# Designing a nanobody against a Bacillaceae methionine aminopeptidase

The target is methionine aminopeptidase from Bacillaceae, possibly just one domain of it: MGLLQTITDWQDALYQRRIAKMESKGLCPDCRGKGYSLHINEYHYAPPEKCSGCEGNGSFTTWHEKSQQP

The starting nanobody, numbered sequentially along the chain: QVQLVESGGGSVQPGESLRLSCQASGRISTLYSVAWYRQAPGKQRELVARIGIFDTTEYGDSAWGRFTISRDNTRNTVYLQMTSLNVEDTAVYYCNGIKILAGAPAHEVNYWGRGTQVTVSS

This is the structural model for those sequences.
């Protein structure tokens, strides 16, 4: 259906823009440069986890190299 | 899924110009980058020019300031304007598109056109 495809295309475009924005800043798009992620369930805070997208360093370069692997 | 179709190739004499077009079947705004590559017989495929979402551009050594990449999102088309062509520019020119898919980890998907022949000979 054309509406569903349009929404999906819009979501894809937004993600590509986010990546390009973080690239211009040199920051990992997954954690926005923080190097960690928070995991929160309904009732508890979990300790921060190292961002797997950039191996914890917050760098766009590390994140991008991982995304290029087949 | 994105399909890329190149056009505008042909035979020209040294010093002449050509404009190549790459038209996308889906919205070109869903691509992280679009690039032109070329491959001459017996040689490796090499980058000619790349354009990103914010119109950032990268040019390969082969362009030597003679080629210009541009994008028209309204027409879903990326162009390569080539000027001052010489015999060494003879090759098949390919359009490449990259979309990055979210995931853990994210990964690139490459889309390639079938190519358009450019021949420069006197």
């Amino acid at each position: 259906m054309g509406l569903l495809q349009t929404i999906t295309d819009w979501q894809d475009a937004l993600y590509q823009r986010r990546i390009a924005k973080m690239e211009s800043k040199g920051l990992c798009p997954d954690c926005r440069g923080k190097g960690y992620s928070l995991h929160i369930n309904e009732y508890h805070y979990a300790p921060p986890e190292k961002c797997s997208g950039c191996e914890g360093n917050g760098s766009f370069t590390t994140w991008h190299e991982k995304s290029q692997q087949p | 899924q994105v399909q890329l179709v190149e056009s505008g190739g042909g035979s020209v004499q040294p010093g002449e110009s050509l404009r190549l077009s790459c038209q996308a079947s889906g919205r070109i705004s869903t691509l992280y980058s679009v690039a032109w590559y070329r491959q001459a017989p017996g040689k490796q495929r090499e980058l000619v020019a790349r354009i990103g979402i914010f119109d950032t551009t990268e040019y390969g050594d082969s362009a030597w300031g003679r080629f210009t990449i541009s994008r028209d999102n309204t027409r879903n088309t990326v162009y390569l304007q080539m000027t001052s062509l010489n015999v060494e520019d003879t090759a098949v020119y390919y359009c490449n598109g990259i979309k990055i898919l979210a995931g853990a980890p994210a990964h690139e998907v490459n889309y390639w056109g079938r190519g358009t022949q450019v021949t420069v000979s006197s």

All structures and effects described here are model predictions, and none has been checked by experiment.

## 1. Y32→L

With Y32→L in CDR1, the nanobody is predicted to bind more weakly. The parent's tyrosine rests against target I19 and donates a hydrogen bond to target E23. Leucine is still hydrophobic, but it is shorter and has no hydroxyl to offer a carboxylate. That may explain the loss, although the variant cannot be placed reliably on the target. The starting design remains the parent.

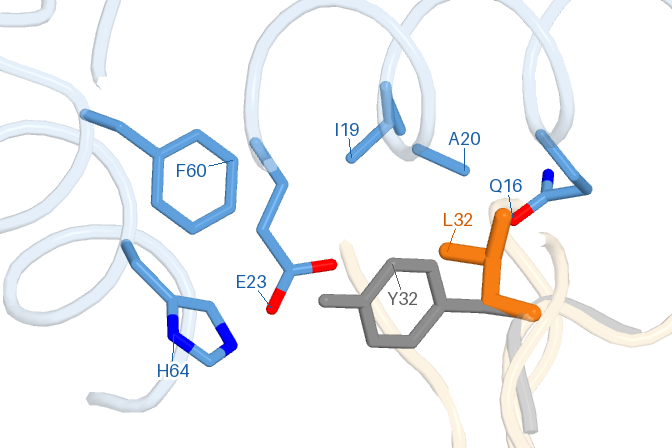
Y32→L overlaid on the parent's pose near target I19 and E23, with the old side chain in gray, the new one in orange and target residues in blue. Throughout, dashed lines are the polar contacts of just the one model drawn; the text goes by what most predictions agree on, which may be fewer bonds.

## 2. F54→Q and L101→W

Combining F54→Q in CDR2 with L101→W in CDR3 gives much weaker predicted binding. F54 lies against A20 and K21 on a target helix, while L101 only grazes target Y15. Glutamine gives up a flat nonpolar face, and tryptophan adds bulk that may not fit. With two mutations and an uncertain pose, neither can be singled out, and both are dropped.

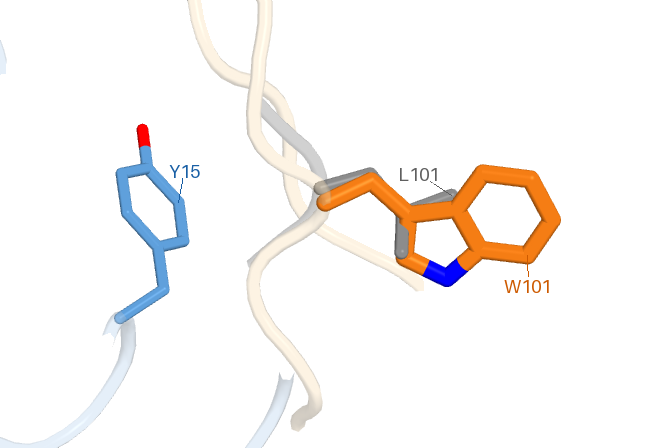
L101→W beside target Y15, superimposed on the parent's pose.

## 3. L101→V

L101→V is predicted to bind about as tightly as the parent. Valine brushes target Y15 just as leucine does. Elsewhere, binder I100 gains contact with Y15, and binder E108 stops leaning on target Q68. The extra length of leucine apparently contributes little here, and the parent is unchanged.

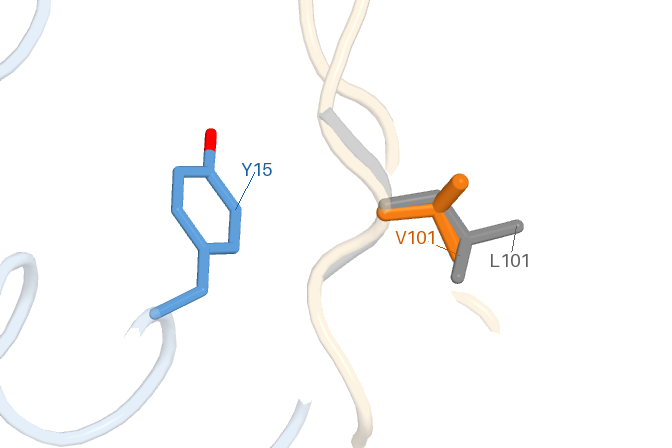
L101→V next to target Y15.

## 4. S29→I

The CDR1 mutation S29→I weakens predicted binding. Serine makes only a glancing contact with target A13, and the variant has no dependable pose, so the contacts do not explain the result. A larger, wholly nonpolar side chain may be awkward at this edge of the interface. Serine stays.

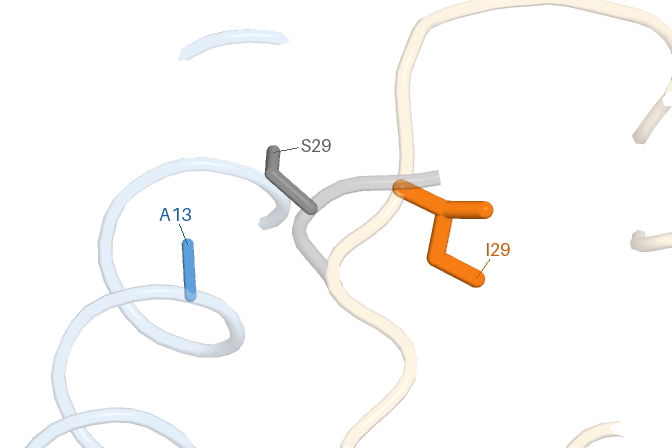
S29→I near target A13, shown on the parent's pose.

## 5. H107→E

A variant carrying H107→E in CDR3 is predicted to bind far more weakly. The histidine hardly reaches target S67, too little contact to account for such a change. Placing a negative charge beside the binder's own E108 might disturb the loop, but without a trustworthy pose that is a guess. The mutation is discarded.

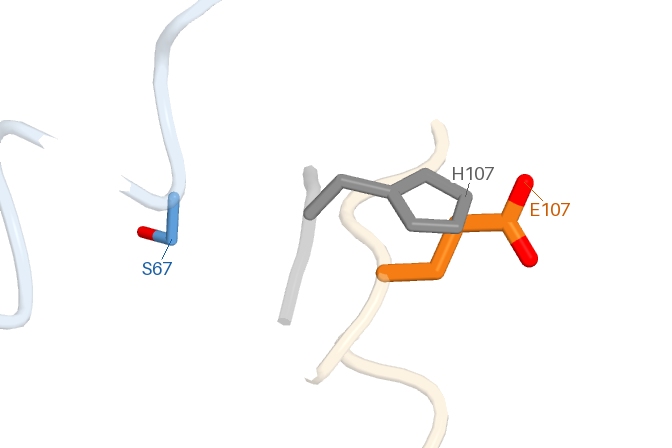
H107→E near target S67, overlaid on the parent's pose.

## 6. R27→T and E108→D

Together, R27→T in CDR1 and E108→D in CDR3 are predicted to bind more weakly. Position 27 skims target D9 before and after, but loses its positive charge near that acid. At 108, the shorter aspartate gives up the hydrogen bond to target H64 and forms one to S67, while keeping the backbone bond with S67 and the contact with Q68. Either mutation could be responsible, and neither is kept.

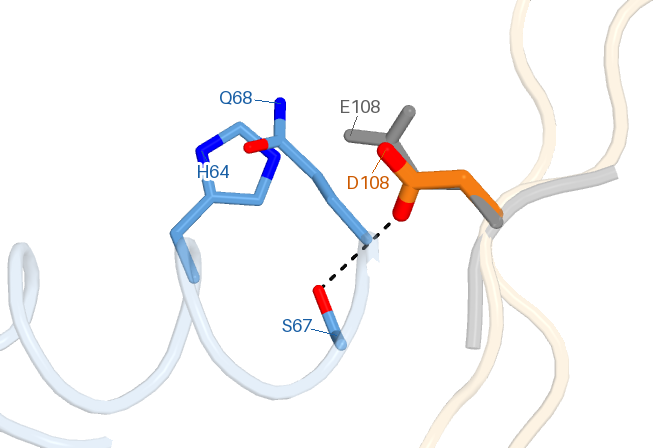
E108→D with target H64, S67 and Q68.

## 7. E108→N

E108→N leaves predicted binding essentially unchanged. Asparagine loses both the hydrogen bond to target H64 and the backbone pairing with S67, and hydrogen-bonds to Q68 instead. Binder P105 also settles against target K66. The new contacts may offset the old, which suggests that losing the H64 bond is not enough to explain the previous variant. The parent keeps E108.

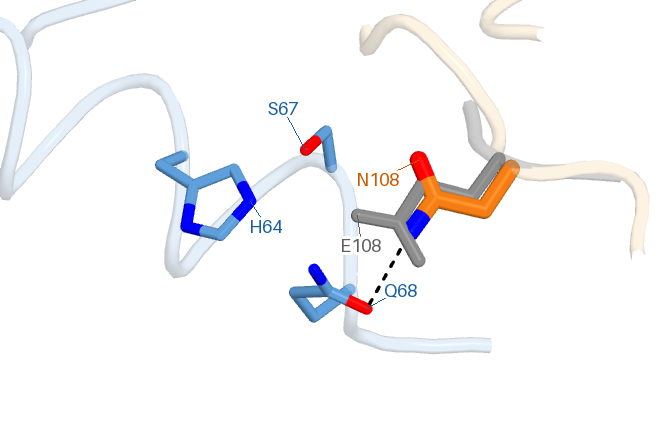
E108→N alongside target H64, S67 and Q68.

## 8. Y32→W

For Y32→W, the prediction is much weaker binding. Tryptophan is aromatic and can donate a hydrogen bond, but its ring is wider and its donor points differently. It probably cannot reproduce tyrosine's fit against target I19 and E23, though its pose is unresolved. It fares worse than leucine did, and tyrosine is retained.

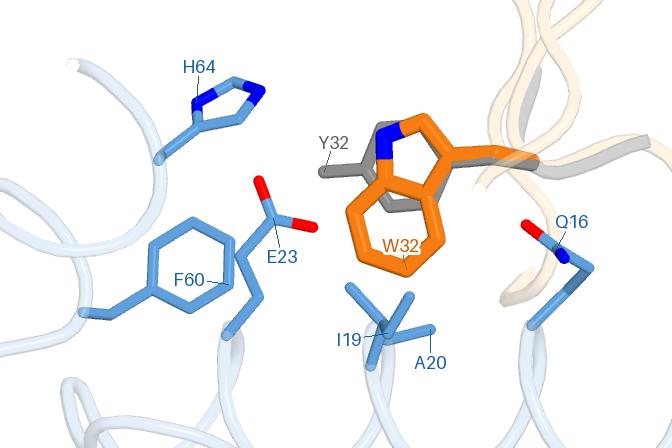
Y32→W superimposed on the parent's pose, near target I19, A20 and E23.

## 9. S29→T and T30→V

The CDR1 pair S29→T and T30→V makes no real difference to predicted binding. T29 lightly touches target A13 and now Q16. V30, shaped much like threonine, sits against target D9 and D12 as before, so the hydroxyl at 30 seems dispensable. Binder E108 also loses its backbone bond with target S67. The pair is not carried forward.

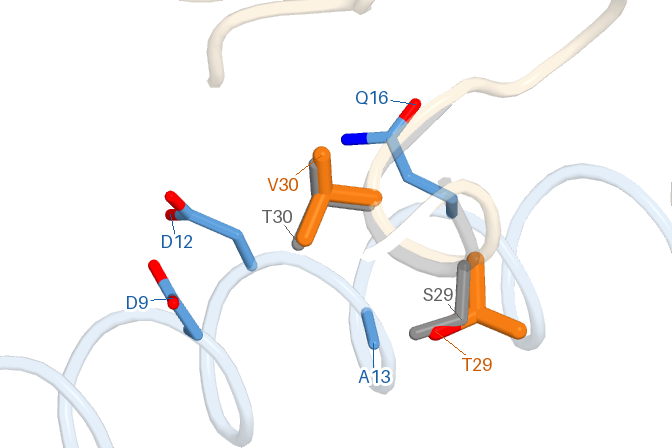
S29→T and T30→V facing target D9, D12, A13 and Q16.

## 10. A102→R and A104→E

With A102→R and A104→E in CDR3, the variant is predicted to bind more tightly. Arginine keeps alanine's contact with target Y15, and its long side chain could cover more of that ring. Position 104, previously without a steady partner, now just reaches S52 in a target loop. Binder P105 also comes to rest on target K66.

No salt bridge to the target appears at either mutated position, so better packing or a shift in the loop is a plausible cause. The credit cannot be divided between the mutations, and both enter the new parent.

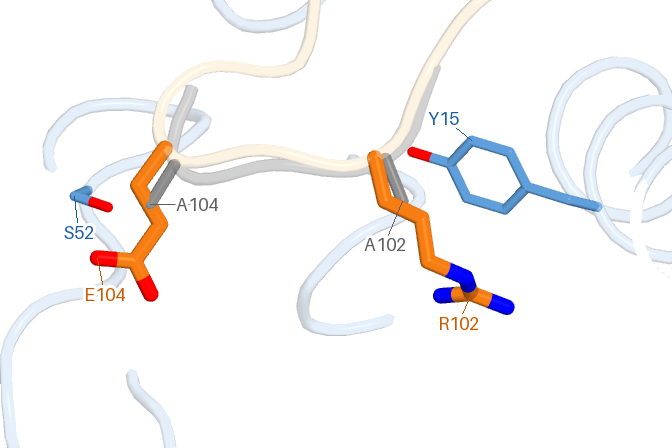
A102→R and A104→E with target Y15 and S52.

## 11. I100→Y

I100→Y in CDR3 tightens predicted binding. Isoleucine lies against target I19 and W63, with its backbone hydrogen-bonded to Q16. Tyrosine preserves all of this, extends to H64 and S67, and adds a hydrogen bond to H64. Binder Y32 also gains contact with target Q16 and A20.

The larger ring seems to fill more of the space between the helix carrying I19 and the helix carrying W63. This variant becomes the parent.

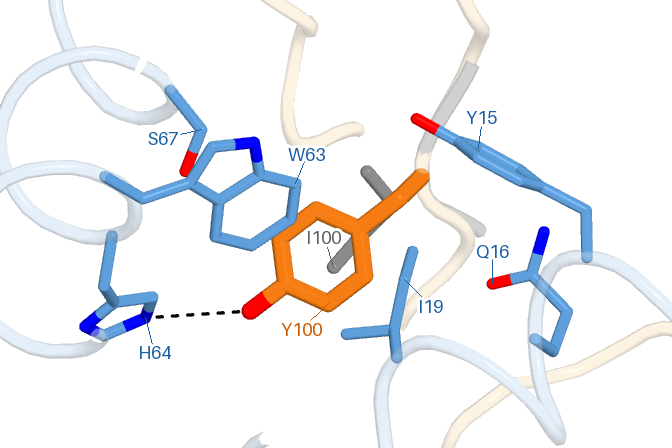
I100→Y among target Q16, I19, W63, H64 and S67.

## 12. Y100→F

Y100→F is predicted to bind about as well as the parent. Phenylalanine keeps the backbone bond to target Q16 and the packing against I19, W63, H64 and S67, losing only the hydrogen bond to H64. This is a clean test of the hydroxyl, and it suggests that the gain at position 100 comes mainly from the ring. Y100 stays in place.

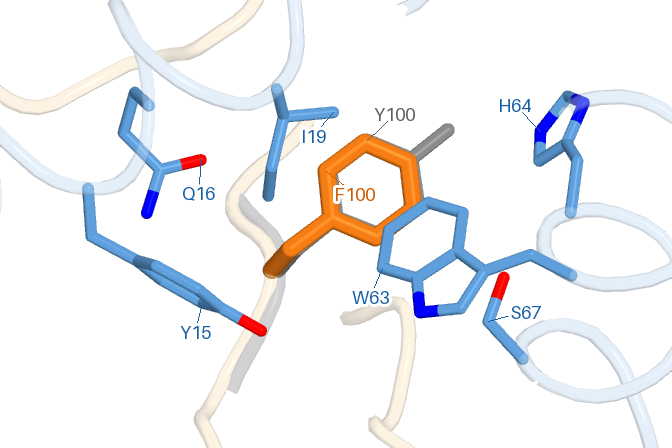
Y100→F surrounded by target I19, W63, H64 and S67.

## 13. Y100→V and R102→P

Predicted binding is far weaker after Y100→V and R102→P in CDR3. Valine touches target Y15 and W63 and holds the backbone bond to Q16, but no longer reaches I19, H64 or S67. Proline still meets Y15, though it restricts the backbone.

Other contacts go too: binder R27 loses the salt bridge it makes to target D9 in this parent, Y32 leaves target Q16, and F54 leaves target R17. An underfilled site at 100 would fit the previous results, but proline may share the blame. Both mutations are rejected.

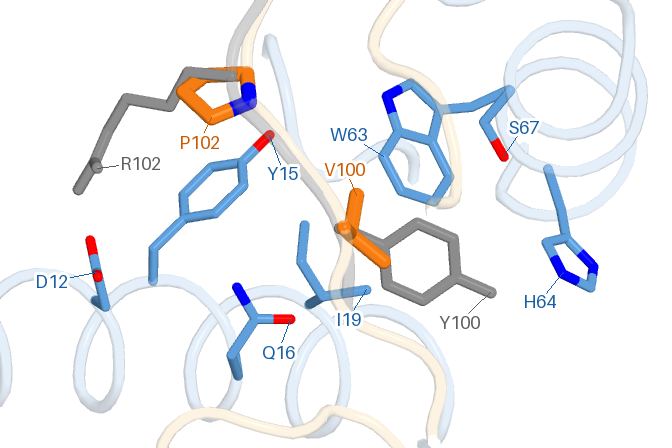
Y100→V and R102→P near target Y15, Q16, I19 and W63.

## 14. R27→G and Y32→W

The CDR1 combination of R27→G and Y32→W is predicted to bind much more weakly. Glycine removes the side chain that pairs with target D9. Tryptophan replaces a tyrosine that now covers target Q16, I19 and A20 while bonding to E23. No reliable pose emerges, and since Y32→W alone was already very costly, this says little about R27. The parent stands.

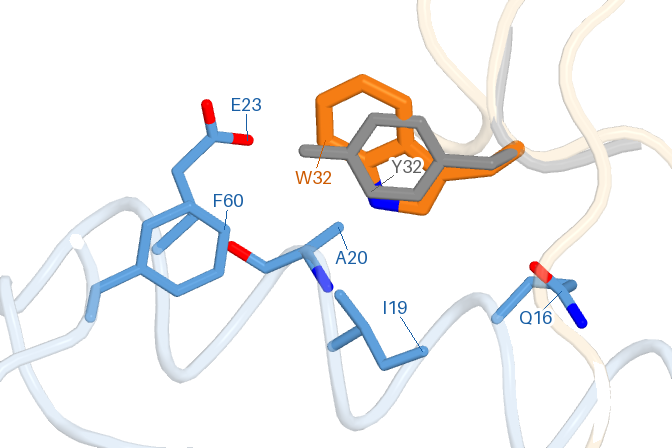
Y32→W on the parent's pose, beside target Q16, I19, A20 and E23.

## 15. L31→K and F54→H

Pairing L31→K in CDR1 with F54→H in CDR2 sharply weakens predicted binding. L31 has only marginal contact with target Q16, whereas F54 now spans target R17, A20 and K21. Histidine is a smaller, more polar ring, and lysine brings a positive charge toward a helix that already carries R17 and K21. Either could be unfavorable, and the variant's placement is uncertain. Neither is adopted.

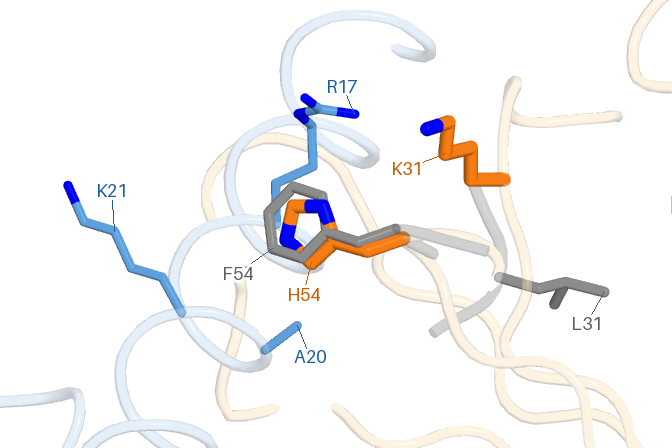
L31→K and F54→H overlaid on the parent's pose, with target R17, A20 and K21.

## 16. Y32→Q

With Y32→Q, binding is predicted to be far weaker. Glutamine could in principle donate a hydrogen bond to target E23, but it has no ring to lay over Q16, I19 and A20. This pose is also doubtful. Taken with leucine and tryptophan, the result suggests that the site needs tyrosine's particular mix of shape and polarity, so Y32 remains.

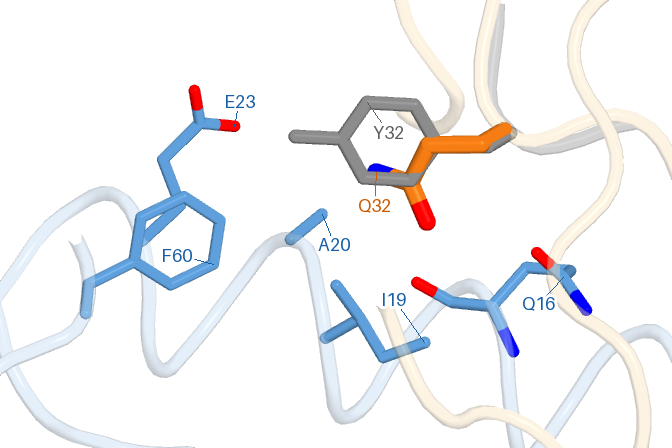
Y32→Q shown on the parent's pose near target Q16, I19, A20 and E23.

## 17. F54→N

On its own, F54→N is predicted to bind much more weakly. Phenylalanine covers target A20 and lies between R17 and K21, whose long aliphatic stems can make a nonpolar surface despite their charged tips. Small, polar asparagine probably cannot cover that patch, although no convincing pose is available to show it. The earlier glutamine and histidine variants are consistent with this reading, and F54 is kept.

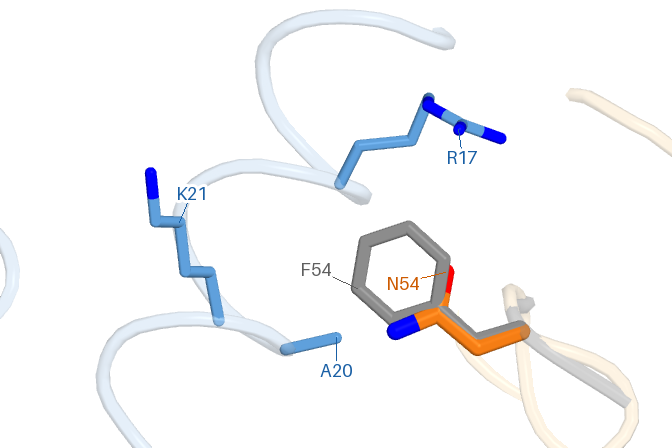
F54→N superimposed on the parent's pose by target R17, A20 and K21.

## 18. S29→D

S29→D has little effect on predicted binding. Aspartate grazes target A13 as serine does, and the salt bridge between binder R27 and target D9 disappears. That bridge therefore looks nonessential, and position 29 seems to accept small polar side chains. The parent is unchanged.

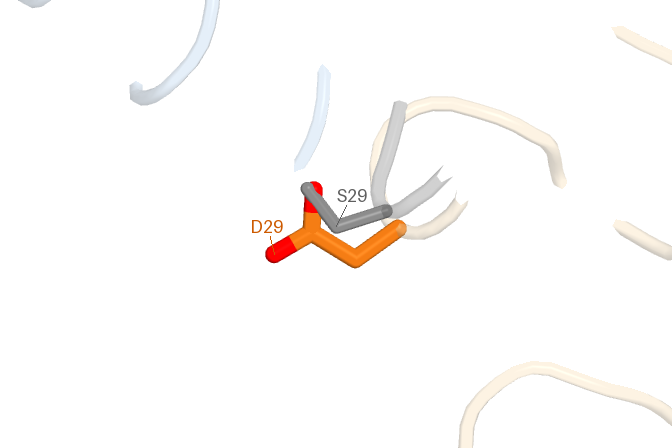
S29→D, with no target residue close enough to be drawn.

## 19. Y100→N and R102→T

The variant with Y100→N and R102→T is predicted to bind far more weakly. Asparagine removes the ring that sits against target I19, W63, H64 and S67, and threonine shortens the side chain facing target Y15. Lost packing is a likely cause, but the pose is unreliable and the two effects cannot be separated. Both mutations are dropped.

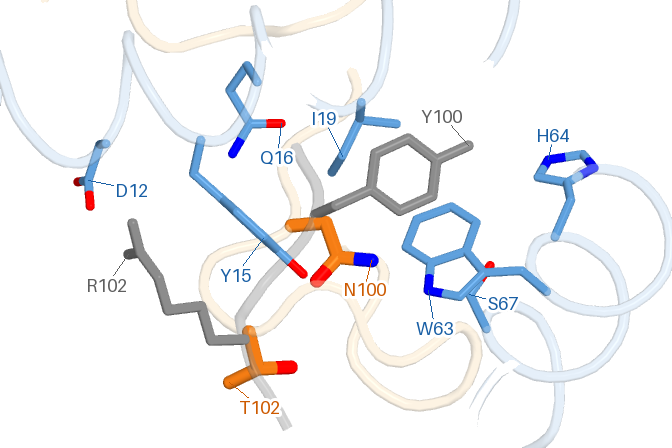
Y100→N and R102→T on the parent's pose, near target Y15, I19, W63 and H64.

## What this target wants from a binder

The best design comes from variant 11 and carries I100→Y, A102→R and A104→E. It is predicted to bind much more tightly than the starting nanobody, with a confidently modelled interface.

Its sequence is: QVQLVESGGGSVQPGESLRLSCQASGRISTLYSVAWYRQAPGKQRELVARIGIFDTTEYGDSAWGRFTISRDNTRNTVYLQMTSLNVEDTAVYYCNGIKYLRGEPAHEVNYWGRGTQVTVSS

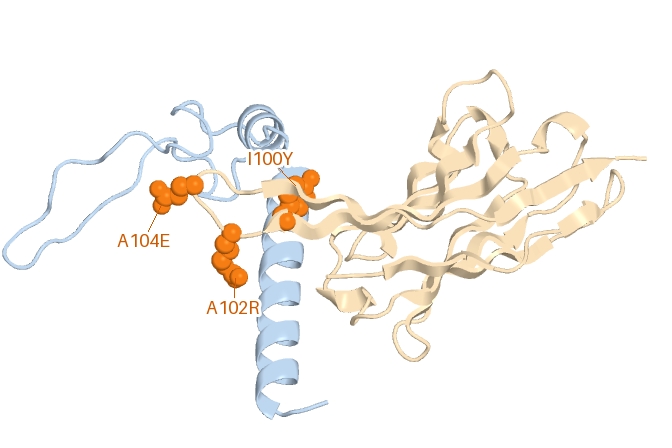
The final complex, with the target in pale blue, the binder in pale orange and the side chains that differ from the start as orange spheres.

The predictions favor aromatic side chains at binder positions 32, 54 and 100. At 32, tyrosine covers target Q16, I19 and A20 and hydrogen-bonds to E23. At 54, phenylalanine lies across target R17, A20 and K21, with binder I53 alongside on Q16 and R17. At 100, either tyrosine or phenylalanine bridges target I19 and the helix bearing W63, H64 and S67.

Around this core, the predictions favor R102 against target Y15 together with E104, a benefit seen only for the pair. Binder P105, A106 and E108 add contacts along the W63 helix. There is some freedom at the edges, where variants with T29 plus V30, D29, V101 or N108 change little. The R27 salt bridge and the hydrogen bonds to target H64 each appear dispensable.

The predictions argue against leucine, glutamine or tryptophan at 32, a polar replacement at 54, and probably a small side chain at 100. They also disfavor isoleucine at 29 and glutamate at 107, so even a position with little target contact cannot be assumed free to change.